The starting design was a 124-residue nanobody modelled against a bacterial DUF4258 domain-containing protein, with all three CDR loops touching the target.

Target sequence: MPLEIEFSKHSLLKIDILKSHGIEITKEKIEEIIKTPDKIELGYKERLIAQKVIDEIHVLRVVYESSSEKIYVVTVYPGRRLRYEKD

Starting nanobody: EVQLVESGGGLVQPGGSLRLSCAASGFTFKLGDFIGWVRRAPGKGEELVARIRLLGGGTSYADSVKGRFTISADISKNTAYLQMNSLRVEDTAVYYCAKYRLTRGGGDLTIAYWGQGTLVTVSS

Every structure and binding outcome here came from computation rather than experiment. Residues are numbered sequentially along each chain, not by an antibody scheme.

In CDR1, Leu31 lay against target Leu3 and the stretch from Ser68 to Ile71, while the backbones of Leu31 and Gly32 hydrogen-bonded to target Ser67 and Ser66, respectively. In CDR2, Arg53 bonded to target Tyr64 and to the helical backbone of target Ile34 and Lys35. In CDR3, Leu102 rested on the target strand from Ile40 to Leu42. Each mutant was made from, and compared with, the best design so far, called the parent sequence. All swaps were in the binder.

## Mutant 1

Following Thr28Asn/Arg53Ser/Gly56Tyr/Gly107Ala, the binder was predicted to bind less tightly. It could not be placed reliably on the target. Serine was probably too short to reproduce the hydrogen bonds of Arg53, although any of the four swaps could have contributed.

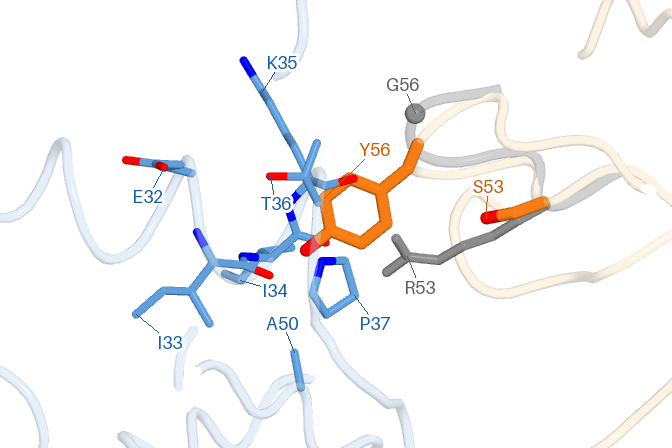
Arg53Ser/Gly56Tyr overlaid on the parent pose near target Ile34, Lys35 and Pro37, with old side chains gray, new ones orange and target residues blue. These views use one predicted model apiece and draw its polar contacts as dashes; the description keeps to bonds found in a majority of the models.

## Mutant 2

In the Thr103Asn mutant, predicted recognition of the target was about the same. Thr103 had only grazed target Leu42, which suggested little to lose, but the new pose was uncertain. The parent sequence was kept.

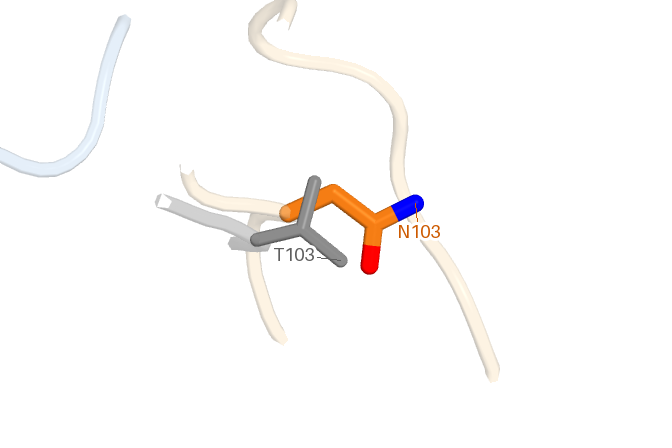
Thr103Asn, with no target residue near enough to draw.

## Mutant 3

With Gly105Asn/Gly107Glu, binding was expected to be poorer. Both glycines had skirted the target strand, and no dependable pose emerged without them. CDR3 may have lost useful flexibility, or the new glutamate may have been repelled by target Glu41.

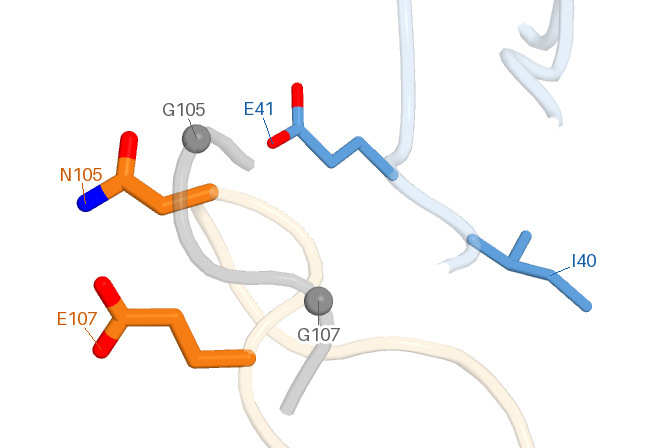
Gly105Asn/Gly107Glu with target Ile40 and Glu41.

## Mutant 4

The modelled affinity of Gly32Asp/Gly56Asn was higher than that of the parent sequence. Asp32 kept the backbone bond to target Ser66, met target Leu48 and Tyr64, and hydrogen-bonded to that tyrosine. Asn56, whose amide can donate to a carbonyl, bonded to the backbone of target Lys35, where glycine had made no lasting contact.

Nearby, binder Leu55 gained contact with target Lys35, while binder Arg53 lost its packing against target Pro37 and Ile40. Neither swap could be credited alone, and both were carried forward.

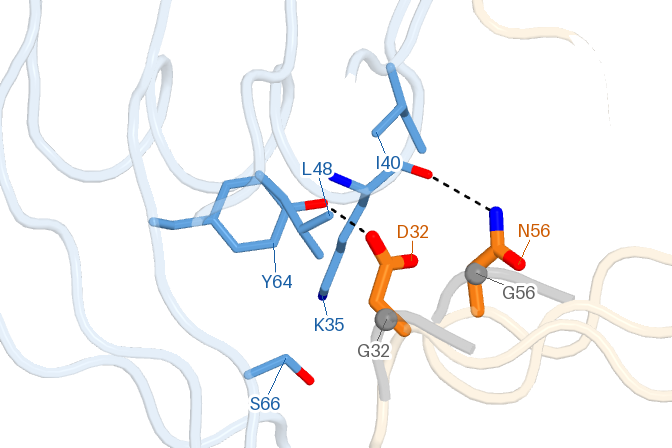
Gly32Asp/Gly56Asn with target Lys35, Leu48, Tyr64 and Ser66.

## Mutant 5

The swap was Leu102Pro, and the predicted hold on the target was far tighter. In the parent sequence, leucine had packed against target Ile40 alone, whereas proline also reached target Glu41 and Leu48. Binder Thr103 gained a backbone-to-backbone hydrogen bond with target Leu42. Proline's ring restricts the main chain, and it plausibly set CDR3 in a shape suited to pairing with this strand. The mutant became the parent sequence.

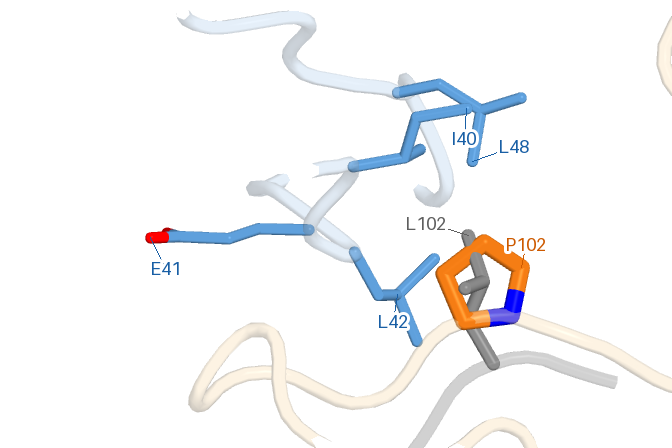
Leu102Pro with target Ile40, Glu41, Leu42 and Leu48.

## Mutant 6

Following Leu31Lys, the binder was predicted to bind far less tightly. Leucine had nestled against target Ser68 through Ile71, its backbone bonded to target Ser66 and Ser67. Lysine gave no trustworthy pose, perhaps because a charged group is costly to shield from water beside target Ile71.

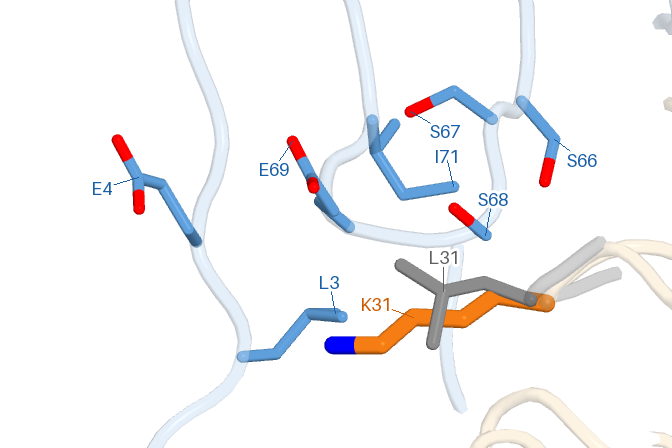
Leu31Lys overlaid on the parent pose near target Leu3, Ser66 to Glu69, and Ile71.

## Mutant 7

In the Asp32Gly/Gly58Thr/Gly106Ser/Asp108Asn mutant, computed recognition was better. The contacts did not explain why. Restoring Gly32 gave up target Leu48 and Tyr64 but kept the bond to target Ser66. Binder residue 106 still only brushed the strand, and residues 58 and 108 had no stable contact before or after. All four swaps were carried forward, so the aspartate at 32 was dispensable in this setting.

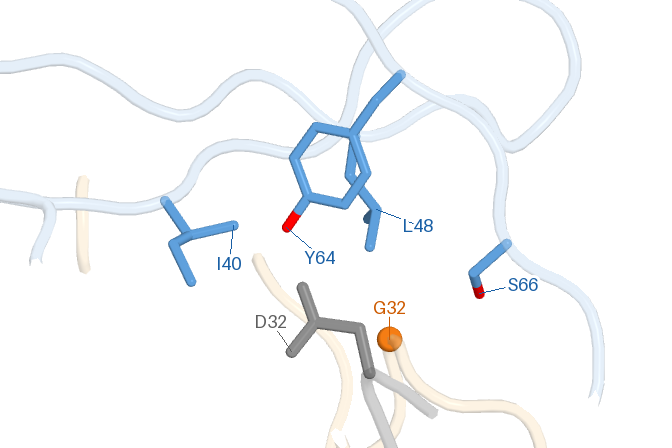
Asp32Gly with target Ile40, Leu48, Tyr64 and Ser66.

## Mutant 8

With Lys30Leu/Leu31Trp/Gly32His/Arg101Ala, binding was expected to be much poorer. Three consecutive residues that had held target Ser66 through Ile71 were replaced, and the pose became uncertain. The larger rings may have crowded that loop, though no single swap could be blamed.

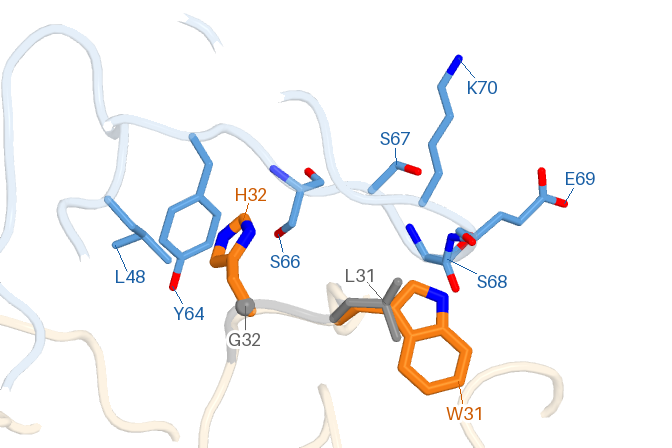
Leu31Trp/Gly32His overlaid on the parent pose near target Leu48, Tyr64 and Ser66 to Lys70.

## Mutant 9

The modelled affinity of Phe29Asn was lower than that of the parent sequence. Both side chains merely grazed target Ser68, and binder Arg53 even gained a bond to target Tyr64, so the contacts offered no explanation. Phenylalanine may instead have supported the fold of CDR1.

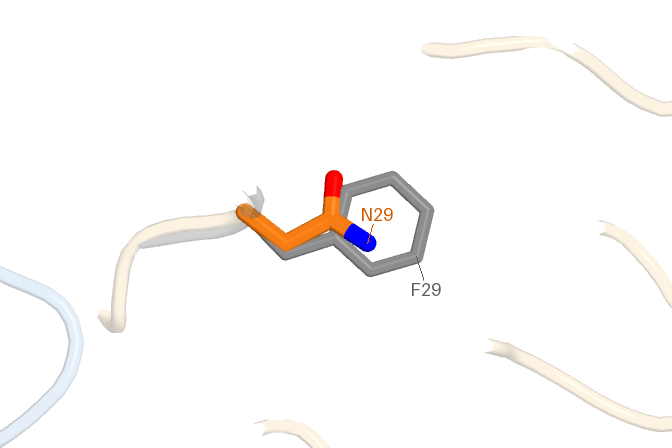
Phe29Asn, with no target residue close enough to show.

## Mutant 10

The swaps were Arg53Leu/Pro102Lys, and the predicted hold was far looser. No reliable pose remained. A leucine side chain cannot donate the bonds that arginine had made to target Ile34 and Lys35, and lysine lacks the ring that had sat against the target strands. Either loss could have dominated.

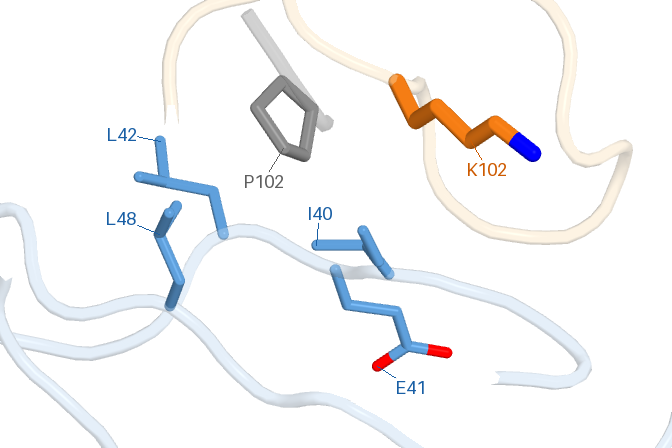
Pro102Lys overlaid on the parent pose near target Ile40, Glu41, Leu42 and Leu48.

## Mutant 11

Following Gly107Ala, the binder was predicted to bind less tightly. Glycine had lightly touched target Lys39 through Glu41, while alanine packed against target Lys39. The firmer contact brought no net benefit, possibly because this part of CDR3 needed the close approach or backbone angles that glycine allows.

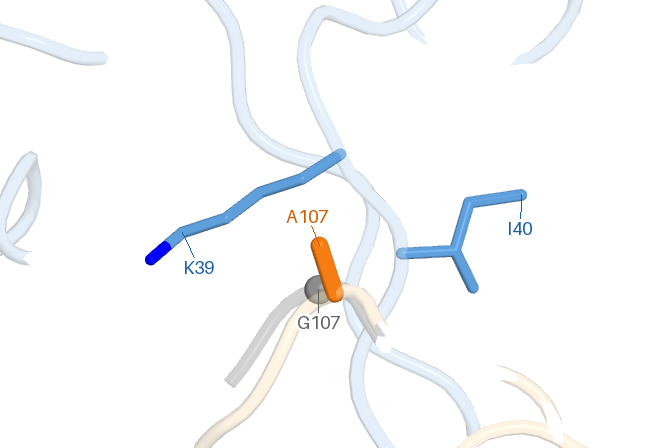
Gly107Ala with target Lys39 and Ile40.

## Mutant 12

In the Phe29Tyr/Lys30His mutant, computed recognition was poorer. Tyr29 still brushed target Ser68, and His30 lay against target Ser66 and Ser67 as lysine had. With the same partners retained, the contacts left the decline unexplained.

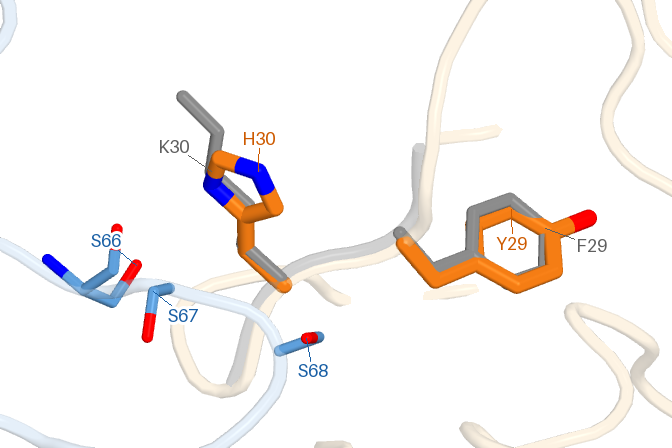
Phe29Tyr/Lys30His with target Ser66, Ser67 and Ser68.

## Mutant 13

With Gly32Asp/Tyr100Ser/Asn108Gly/Ala112Asp, binding was expected to be much poorer. The mutant could not be placed with confidence. Asp32 had been accommodated earlier, and the other three positions had made no steady contact with the target. An indirect effect on the shape of CDR3 was therefore plausible.

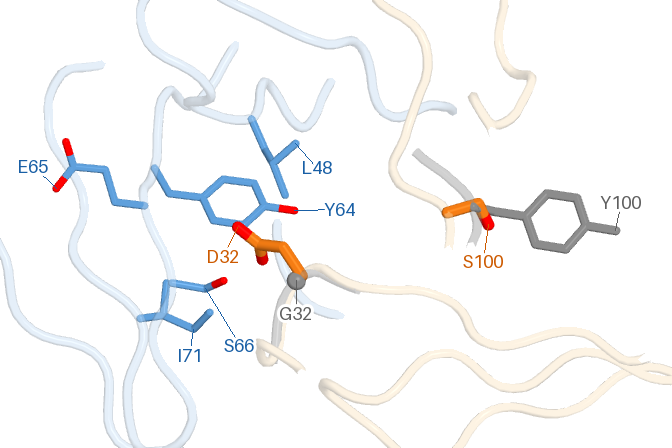
Gly32Asp/Tyr100Ser overlaid on the parent pose near target Leu48, Tyr64, Ser66 and Ile71.

## Mutant 14

The modelled affinity of Gly32His/Pro102Val was far lower than that of the parent sequence. His32 added packing against target Leu48 and Ser66 and another bond to that serine, and valine touched the same four target residues as proline. However, the backbone bond between binder Thr103 and target Leu42 disappeared. This fitted a role for proline in positioning its neighbour, although histidine may have shared the blame.

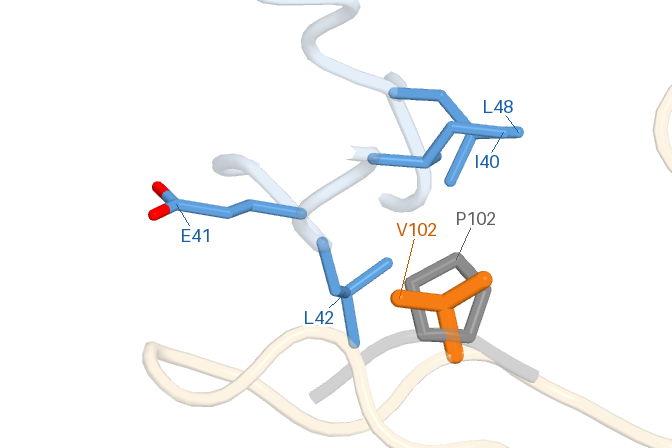
Pro102Val with target Ile40, Glu41, Leu42 and Leu48.

## Mutant 15

The swaps were Lys30Gln/Pro102Met/Thr103Ala/Gly107Arg, and the predicted hold was far looser. Three of them fell where CDR3 had followed the target strand, and no dependable pose emerged. Losing both Pro102 and Gly107 probably disturbed that fit, though the individual effects were not separated.

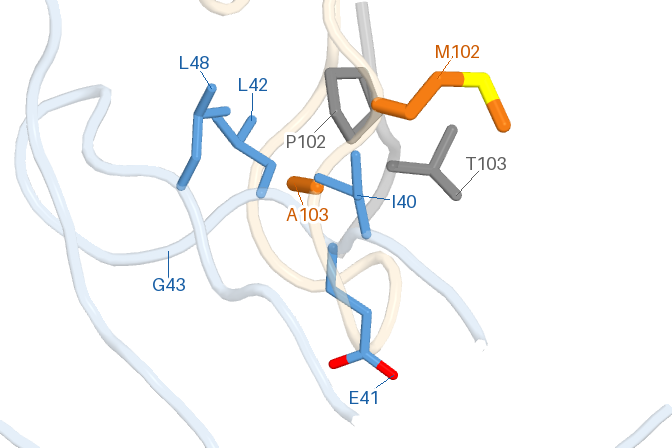
Pro102Met/Thr103Ala overlaid on the parent pose near target Ile40 to Gly43 and Leu48.

## Mutant 16

Following Leu31Asp, the binder was predicted to bind far less tightly. Leucine's fit against target Ser68 through Ile71 gave way to an uncertain pose. Since both charges had now fared badly here, the loss of nonpolar packing seemed a likelier cause than the sign of the charge.

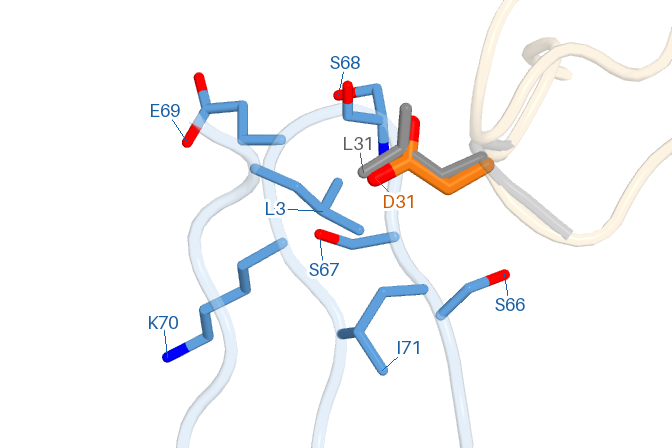
Leu31Asp overlaid on the parent pose near target Leu3 and Ser66 to Ile71.

## Mutant 17

In the Lys30Arg/Leu31Phe/Phe34Arg/Ser106Asp mutant, computed recognition was much poorer. Its placement was unresolved. Phenylalanine kept position 31 nonpolar but changed its shape, and Arg34 put a charge where an aromatic ring had met target Ile40. Either could have mattered, as could the accompanying swaps.

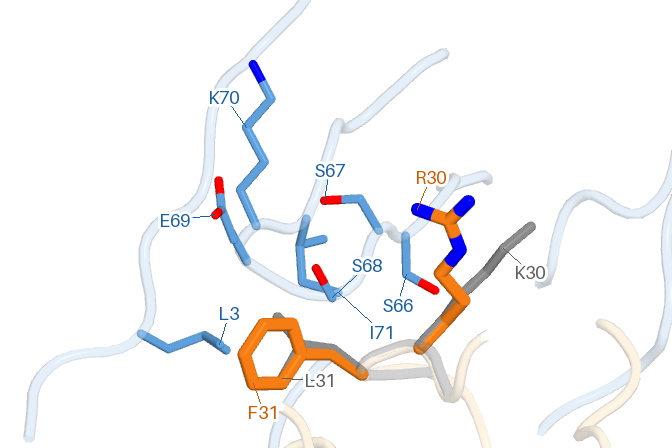
Lys30Arg/Leu31Phe overlaid on the parent pose near target Leu3 and Ser66 to Ile71.

## Mutant 18

With Arg101Ser, binding was expected to be comparable. Arginine had only skimmed target Leu42 and serine made no lasting contact, suggesting that this side chain contributed little. The parent sequence was kept.

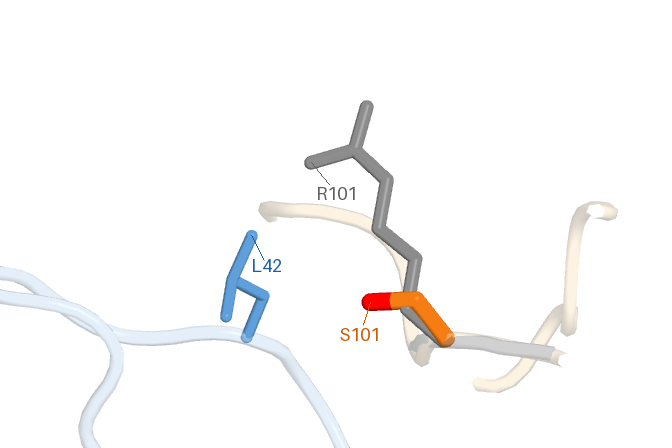
Arg101Ser with target Leu42.

## The final design and the target's preferences

The best design was mutant 7, predicted to bind far better than the start. Its net swaps were Gly56Asn/Gly58Thr/Leu102Pro/Gly106Ser/Asp108Asn.

Final nanobody: EVQLVESGGGLVQPGGSLRLSCAASGFTFKLGDFIGWVRRAPGKGEELVARIRLLNGTTSYADSVKGRFTISADISKNTAYLQMNSLRVEDTAVYYCAKYRPTRGSGNLTIAYWGQGTLVTVSS

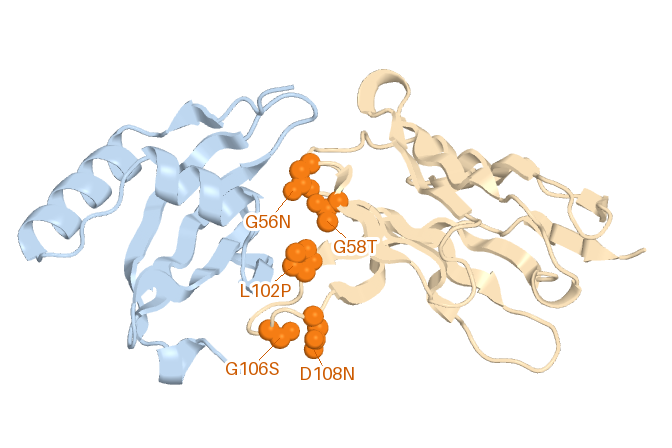
The whole final complex, with the target pale blue, the binder pale orange and side chains that differ from the start as orange spheres.

The predictions favored a binder that combined compact nonpolar packing with hydrogen bonds to the target's backbone at three sites. At the target loop around Ser68, they favored leucine at binder position 31, flanked by Lys30 and Gly32, with Phe29 retained nearby. At the target helix, they favored hydrogen-bond donors, a long arginine at 53 and an asparagine at 56, with Leu55 packing alongside, although none of these three was tested alone.

Along the target strands, they favored proline at binder position 102, the only swap shown to help by itself. Beside it, binder Thr103 and Arg104 bonded to the backbone of target Leu42 and Gly43, respectively, while binder Phe34 covered target Ile40 and glycine remained the preferred residue at 107.

The predictions argued against a charge at binder position 31 and added bulk at 107. Less directly, through combined swaps, they also argued against large rings at 31 and any replacement of Arg53 or Pro102. Extra contacts alone did not ensure a gain, and the models appeared to favor side chains that preserved the loops' fit to the target backbone.